User: The target is an HTH MarR-type domain-containing protein, or one domain of it: MGNAALQKREFEALSQFRYQLRRFMRFSEQVTRRSGITPLQYLLLLHIKGFPGRSWATVGELAERLQAQHHGVVALISRCETREWVTREQGRADRREVEVHLTAKGERMVSKMAKLHRDELLNLEGGFLLPRLQELQQE

The starting design is a 65-residue minibinder: MISAEELQKLKDEAQEFLDEIDVFGYSDEQQAQVKAYAEALKKAYKQTGDEEAKSLLKEAKKFIR

Co-folded model of the target and the binder:
């Protein structure tokens, strides 16, 4: 099994994962559009709210979480700031860093969206499962 | 004449598209799509006077060469 070709059940696991991921992403597109926020704007707010150990994140940290270009994330933050969901603050520990904080309006928006997404995730067939590929490659 | 529902759908889709090309990058295939959104937004603005459509048009134009 070690370096052997993939087995049928490994293809099935990969296929199921991609199917459920795509279904969840399409749900997110639908619910965010109905609520006046784009999927990427929602993800920005979510990564701020859910940043480990803090209630804010730097522009660079958000670009990493989004797997995105730094300048594009700056543009996204500006659009969310215009919507009054976030504010920029100069970093207290590093004045070269820009901290992005949620406003009260942003807190309400991300909380509303996150609840809808959590409820959908709980409703997916068998739950949303990440395959353990290392285990799938073994006998 | 664009309906209010069609106008809102156009604005939502254009904003989502612009967010994506800002964040993930812009390619030659996306050039055709940004031009199509800009044309639709321009027409919608002329028909309705919608200020959000005008703003989205300005954003889209930043990508047109």
């Amino acid at each position: 099994m070690g370096n052997a070709a993939l087995q049928k059940r490994e293809f099935e696991a990969l296929s199921q994962f991609r199917y459920q991921l795509r279904r969840f992403m399409r749900f997110s597109e639908q619910v965010t559009r109905r609520s006046g926020i784009t999927p990427l704007q929602y993800l920005l707010l979510l990564h701020i709210k859910g940043f480990p150990g803090r209630s804010w994140a730097t522009v660079g940290e958000l670009a990493e979480r989004l797997q995105a270009q730094h300048h594009g994330v700056v543009a996204l933050i500006s659009r969310c700031e215009t919507r009054e969901w976030v504010t920029r603050e100069q970093g207290r520990a590093d004045r070269r860093e820009v901290e992005v904080h949620l406003t009260a309006k942003g807190e309400r928006m991300v909380s509303k969206m996150a609840k809808l997404h959590r409820d959908e995730l709980l409703n997916l067939e068998g739950g949303f499962l990440l395959p353990r590929l290392q285990e799938l490659q073994q006998e | 004449m664009i309906s209010a529902e069609e106008l809102q759908k156009l604005k939502d889709e254009a904003q989502e598209f612009l967010d994506e090309i800002d964040v993930f990058g812009y390619s030659d295939e996306q050039q055709a799509q940004v031009k199509a959104y800009a044309e639709a937004l321009k027409k919608a603005y002329k028909q309705t006077g919608d200020e959000e459509a005008k703003s989205l048009l300005k954003e889209a134009k930043k990508f047109i060469r």

Where do they meet?

Model: Mostly along the binder's first helix, which lies across a largely helical patch of the target running from R33 past T38, L40 and Q41 to A75, L76 and R79. The binder's third helix also reaches R79. Every structure and binding outcome here is computed rather than measured.

User: The binder's loop residue G25 only grazes target Q69. Does G25→V disrupt association?

Model: Yes, predicted association is disrupted, with no reliable pose, so the starting design remains the running best. Glycine may permit a loop shape that branched valine resists.

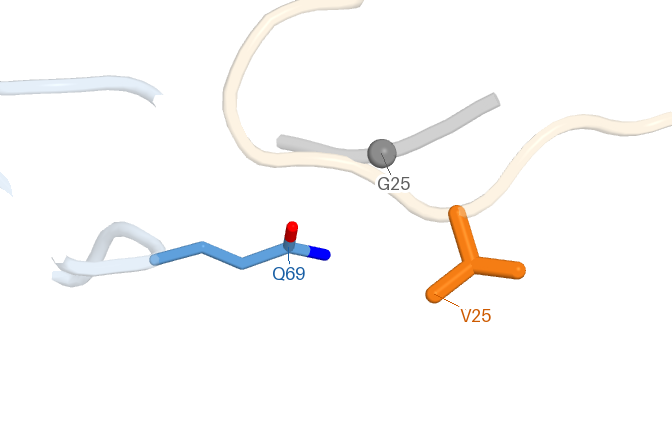
G25→V laid onto the earlier pose near target Q69, with the old side chain gray, the new one orange and target residues blue. These views use one predicted model apiece and draw its polar contacts as dashes; the discussion ignores those that don't recur across predictions.

User: Binder D12, in the first helix, makes faint contact with target R33. Does D12→Y weaken or strengthen the grip?

Model: It greatly strengthens the predicted grip and becomes the running best. Y12 lies against the target's R33, G36, I37 and T38 and hydrogen-bonds to the backbone of R33 and I37. Tyrosine probably suits this spot because its ring covers surface that aspartate cannot, while its hydroxyl can reach exposed backbone.

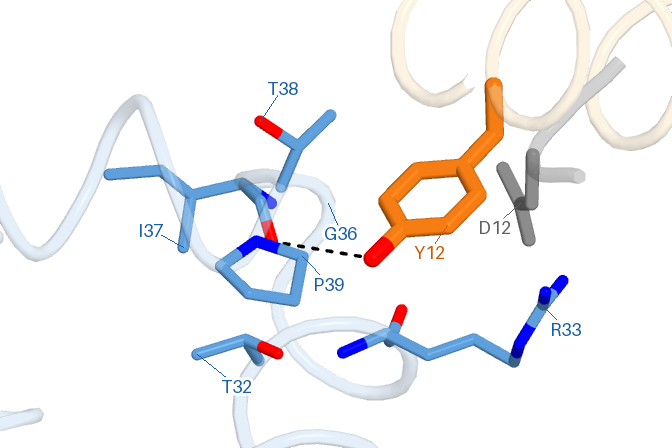
D12→Y beside target R33, G36, I37 and T38.

User: In the first helix, E13 forms a salt bridge with target R33, Q15 hydrogen-bonds to target Q41 and R83, and F24 rests on target L40. Suppose E13→D/Q15→N/F24→H were present. Would the binder be poorer?

Model: No, it is predicted to be better, and all three mutations enter the running best. D13 keeps the salt bridge, N15 keeps the bond to Q41, and H24 only brushes L40. Binder L18 and L56 now rest against target R79, and binder D19 against Q41. Shorter side chains may let the helix settle closer, but no single mutation can be credited.

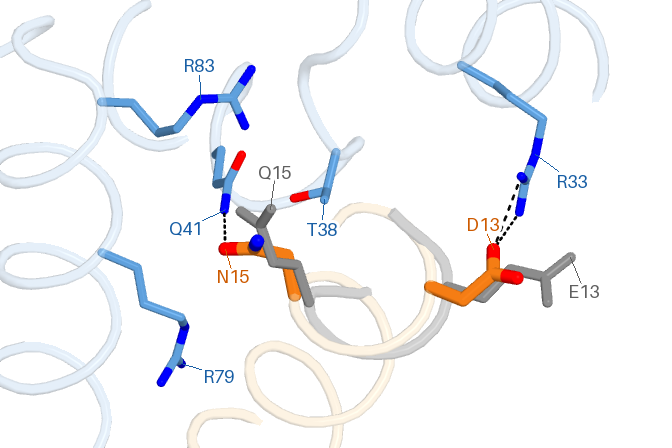
Q15→N and E13→D with target R33, Q41 and R83.

User: Binder N15 bonds to target Q41, and V23, late in the same helix, sits against target L40 and A68. Does N15→Y/V23→W disrupt association?

Model: Yes, severely in the prediction, and both are dropped. Y15 leans on target R79 and R83 in place of the Q41 bond, W23 finds no lasting contact, and binder L18 and L56 leave R79. One or both rings may be too bulky for the helix to seat as before.

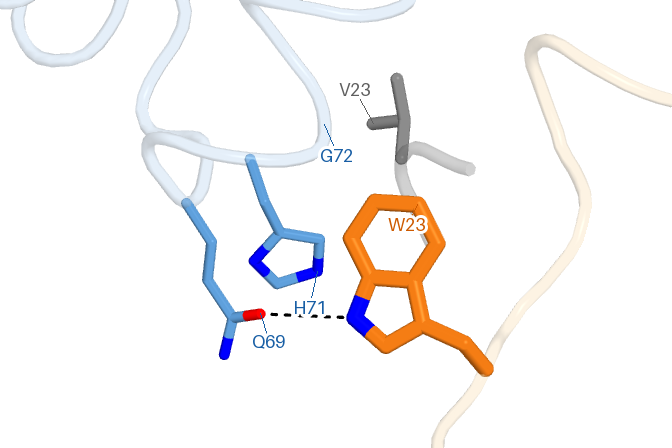
V23→W near target Q69, H71 and G72, with the old binder laid onto the new pose.

User: Y12 covers the target's G36 loop. Binder D19, in the first helix, hydrogen-bonds to target T38 and Q41, touches L40 and L76, and forms a salt bridge with R79. Does Y12→S/D19→S weaken or strengthen the grip?

Model: It sharply weakens the modelled grip, leaving no dependable pose. Serine offers neither the ring nor the negative charge, and either loss could be responsible.

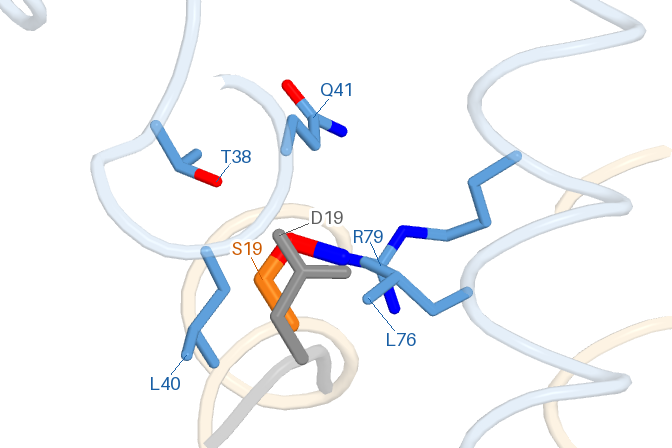
D19→S among target T38, L40, Q41, L76 and R79.

User: Suppose Y12→R/D13→I/D19→E were present, altering the ring on that loop, the bridge to target R33 and the acid between target T38, Q41 and R79. Would the binder be poorer?

Model: Yes, far poorer by prediction, with no convincing placement. R12 may repel R33, I13 cannot pair with it, and E19 keeps its charge but may be too long. These effects cannot be separated here.

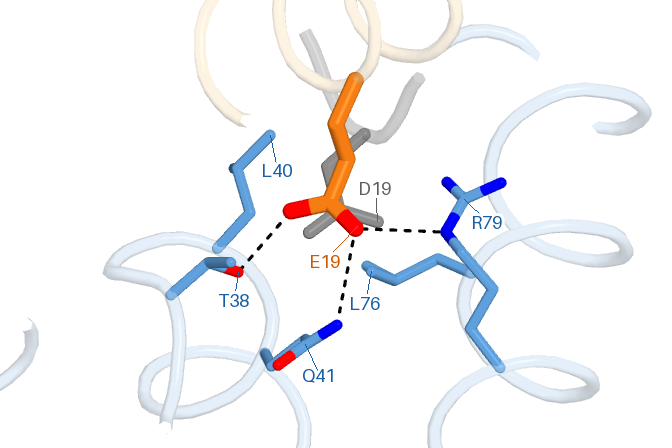
D19→E with target T38, Q41 and R79.

User: Binder D22, in the first helix, lies against target G72 and A75 and forms a salt bridge with R79. Does D22→Q disrupt association?

Model: Yes, predicted association suffers, so D22 stays. Q22 hydrogen-bonds to R79 but leaves G72 and A75, and binder L18 also loses R79. A short acid probably fits these small residues better and holds the arginine more firmly than a longer, neutral amide.

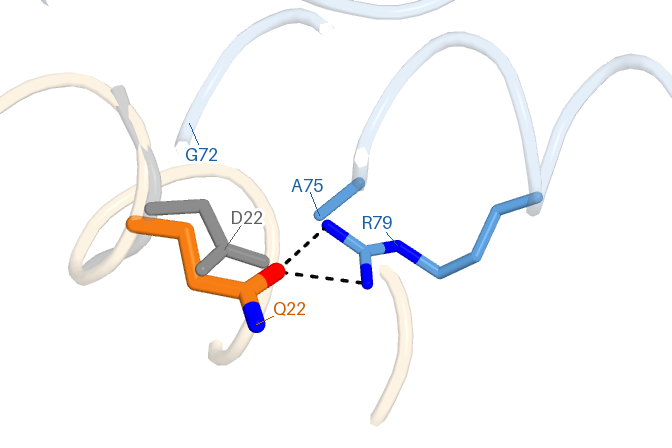
D22→Q beside target G72, A75 and R79.

User: D19 bonds to target T38, Q41 and R79, while E52, in the third helix, skims target T82 and R83. Does D19→L/E52→Y weaken or strengthen the grip?

Model: The computed grip is much weaker, with no trustworthy pose. Leucine resembles aspartate in shape but cannot make its polar bonds. That is the likelier cause, though Y52 may contribute.

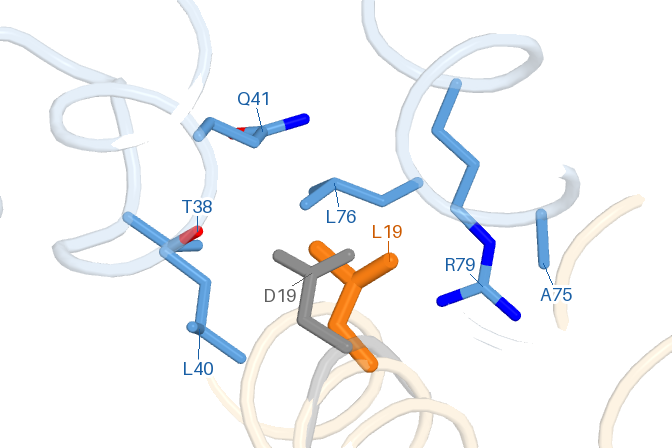
D19→L among target T38, L40, Q41, L76 and R79.

User: Y12 spans target R33, G36, I37 and T38, and E59, in the third helix, lies against target R79 in a salt bridge. Suppose Y12→T/E59→D were present. Would the binder be poorer?

Model: Yes, it is predicted to be poorer, and the pair is not kept. T12 merely brushes T38, while D59 retains the salt bridge with less packing. The missing ring and its backbone bonds seem the larger loss.

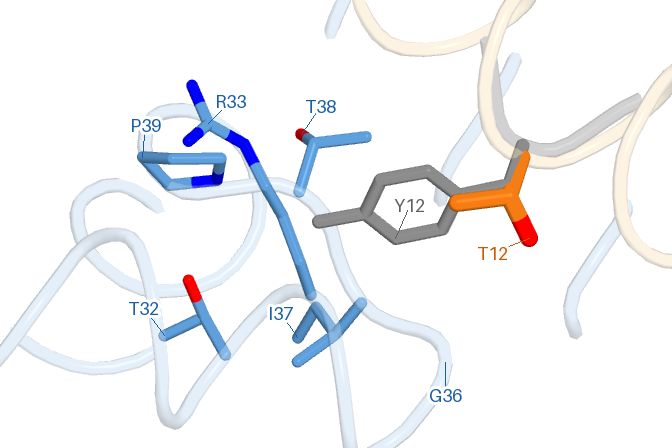
Y12→T beside target R33, G36, I37 and T38.

User: Does D19→I alone, at the position bonded to target T38, Q41 and R79, disrupt association?

Model: Yes, predicted association is badly disrupted and no clear pose emerges, so this one mutation suffices. Although target L40 and L76 are hydrophobic, packing against them apparently cannot replace the hydrogen bonds and salt bridge.

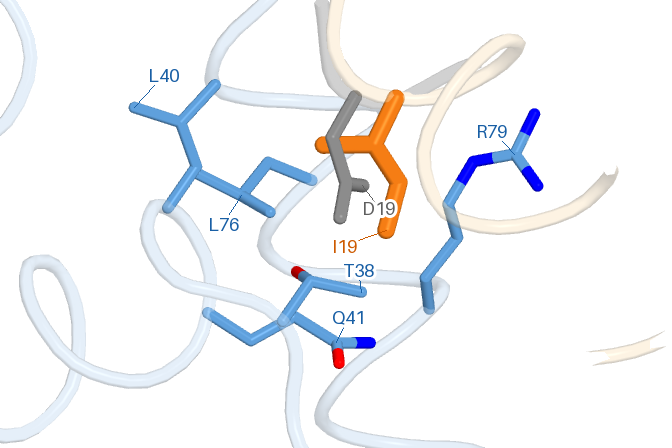
D19→I with target T38, L40, Q41, L76 and R79.

User: Binder D13 pairs with target R33. Does D13→R weaken or strengthen the grip?

Model: Neither, the predicted grip is essentially unchanged, and the running best keeps D13. R13 has no persistent target contact, and Y12 loses its bond to the R33 backbone. Tolerating a charge reversal suggests that this salt bridge contributes little.

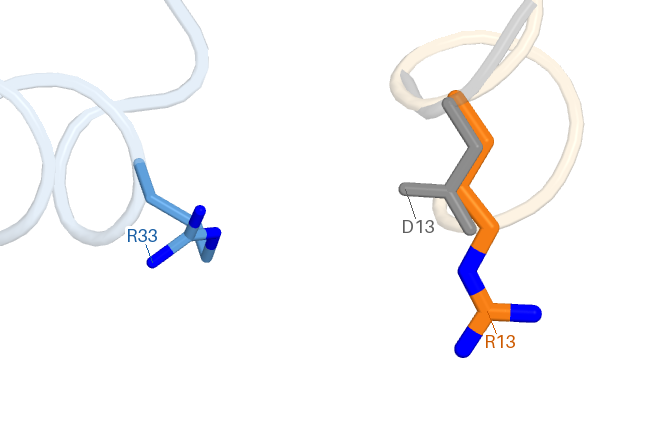
D13→R near target R33.

User: D13 pairs with target R33, D22 meets target G72, A75 and R79, and L56, in the third helix, rests on R79. Suppose D13→S/D22→N/L56→A were present. Would the binder be poorer?

Model: Yes, much poorer in the model. S13 hardly reaches R33, N22 keeps only A75, A56 loses contact, and binder N15 lets go of target Q41. Since position 13 tolerates arginine, the loss of both charge and packing around R79 is the more plausible explanation.

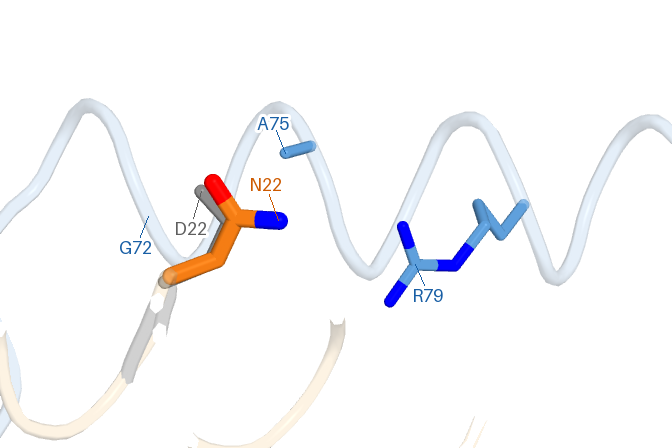
D22→N beside target G72, A75 and R79.

User: Binder D19 and D22 both pair with target R79, and E20 grazes target L40. Does D19→K/E20→S/D22→N disrupt association?

Model: Yes, predicted association falls off steeply, without a credible pose. The mutations remove three acids and put a positive charge near R79, which probably turns attraction into repulsion.

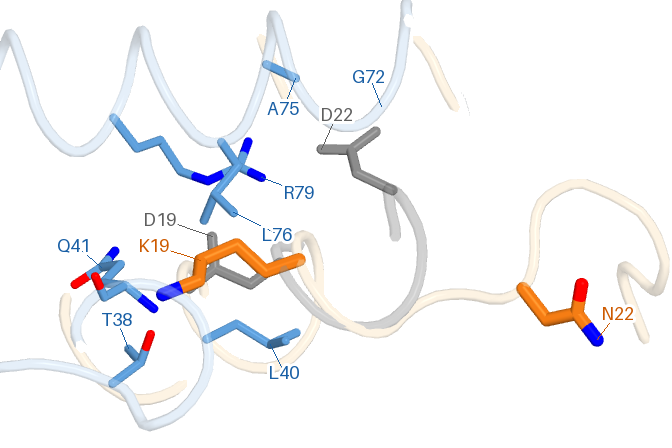
D19→K and D22→N laid onto the earlier pose, with target T38, Q41, A75 and R79.

User: D19 bonds to target T38, Q41 and R79, and L56 leans on that same arginine. Does D19→I/L56→M weaken or strengthen the grip?

Model: It greatly weakens the predicted grip, and the pose is uncertain. D19→I does this by itself, so the result shows only that methionine at 56 does not rescue it.

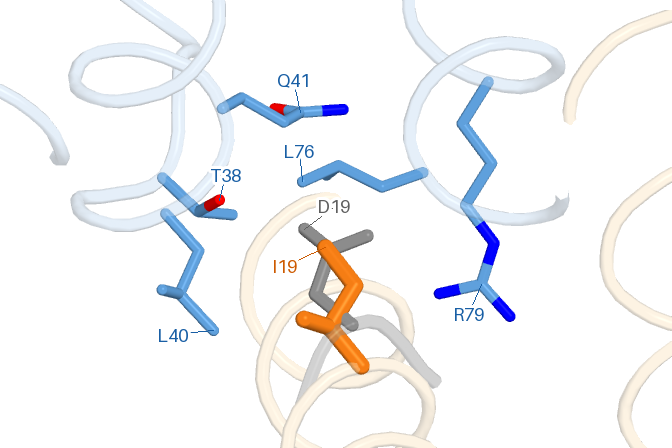
D19→I among target T38, L40, Q41, L76 and R79.

User: E16, in the first helix, forms a salt bridge with target R33, and E59 both pairs with and lies against target R79. Suppose E16→N/E59→D were present. Would the binder be poorer?

Model: No, it is predicted to be better and becomes the running best. N16 gives up R33 and settles against target T38, while D59 keeps its salt bridge. A compact amide may suit the surface at T38, though neither mutation is tested alone. The result also supports Y12→T as the cause of the earlier decline with Y12→T/E59→D.

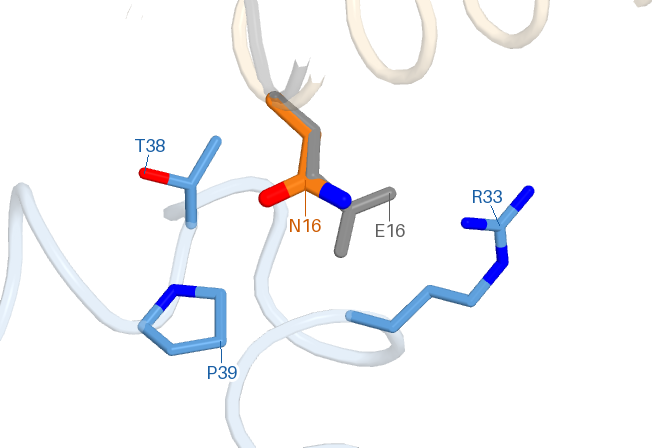
E16→N near target R33, T38 and P39.

User: The binder's Y37, in its second helix, has no regular contact with the target. Does Y37→F disrupt association?

Model: No, predicted association is about the same, and Y37 is retained. F37 also stays clear of the target, so the hydroxyl probably matters little to the interface.

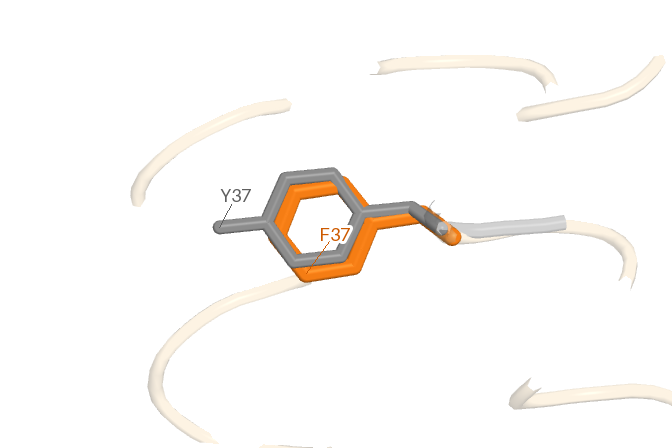
Y37→F, with no target residue close enough to draw.

User: D19 still bonds to target T38, Q41 and R79, and S55, in the third helix, just reaches target T82. Does D19→S/S55→Y weaken or strengthen the grip?

Model: It markedly weakens the expected grip, and no reliable pose is found. Serine can hydrogen-bond, but it is uncharged and probably too short to join those three partners. The effect of Y55 cannot be separated.

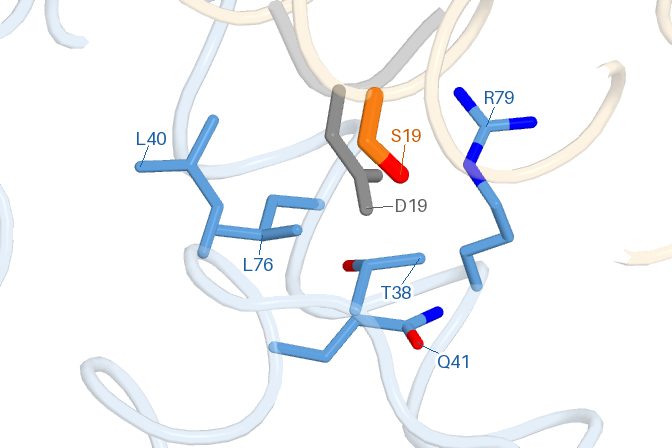
D19→S with target T38, Q41 and R79.

User: D19 has those same partners, and binder E52 now touches target T82 and forms a salt bridge with R83. Suppose D19→F/E52→L were present. Would the binder be poorer?

Model: Yes, far poorer in the prediction, with no well-defined pose, so the running best stands. Both mutations replace an acid facing an arginine with a hydrophobic group, and phenylalanine may also crowd the space around Q41.

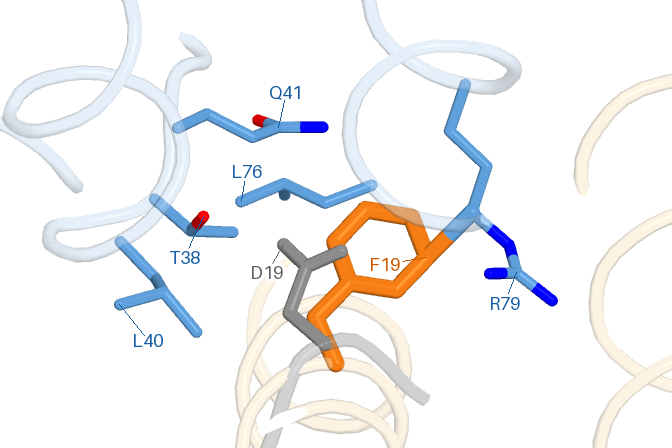
D19→F among target T38, L40, Q41, L76 and R79.

User: Which design is best overall, and what does this target want?

Model: The best carries D12→Y/E13→D/Q15→N/E16→N/F24→H/E59→D and is predicted to bind far better than the starting design: MISAEELQKLKYDANNFLDEIDVHGYSDEQQAQVKAYAEALKKAYKQTGDEEAKSLLKDAKKFIR

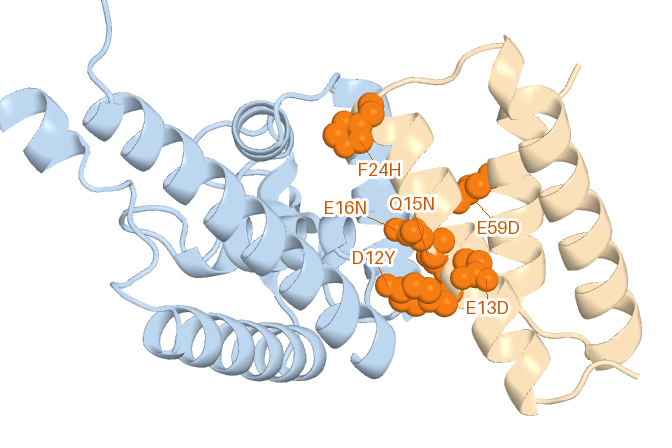
The whole final complex, with the target pale blue, the binder pale orange and side chains that differ from the start as orange spheres.

The predictions favor two anchors on the binder's first helix. One is tyrosine at 12, covering the target's G36 loop and bonding to its backbone. The other is aspartate at 19, joining target T38, Q41 and R79. Every design that replaces D19 loses a reliable pose, although only isoleucine is tested alone.

Around target R79, they favor acids at binder positions 22 and 59, with leucine at 56 alongside. Compact side chains at 15, 16 and 23 fit against target Q41, T38 and L40 respectively, though that evidence comes from combined mutations. Binder positions 13 and 37 look tolerant.

The predictions argue against removing the acids at 19 or 22, shrinking Y12, placing large rings at both 15 and 23, and replacing the loop's G25 with valine.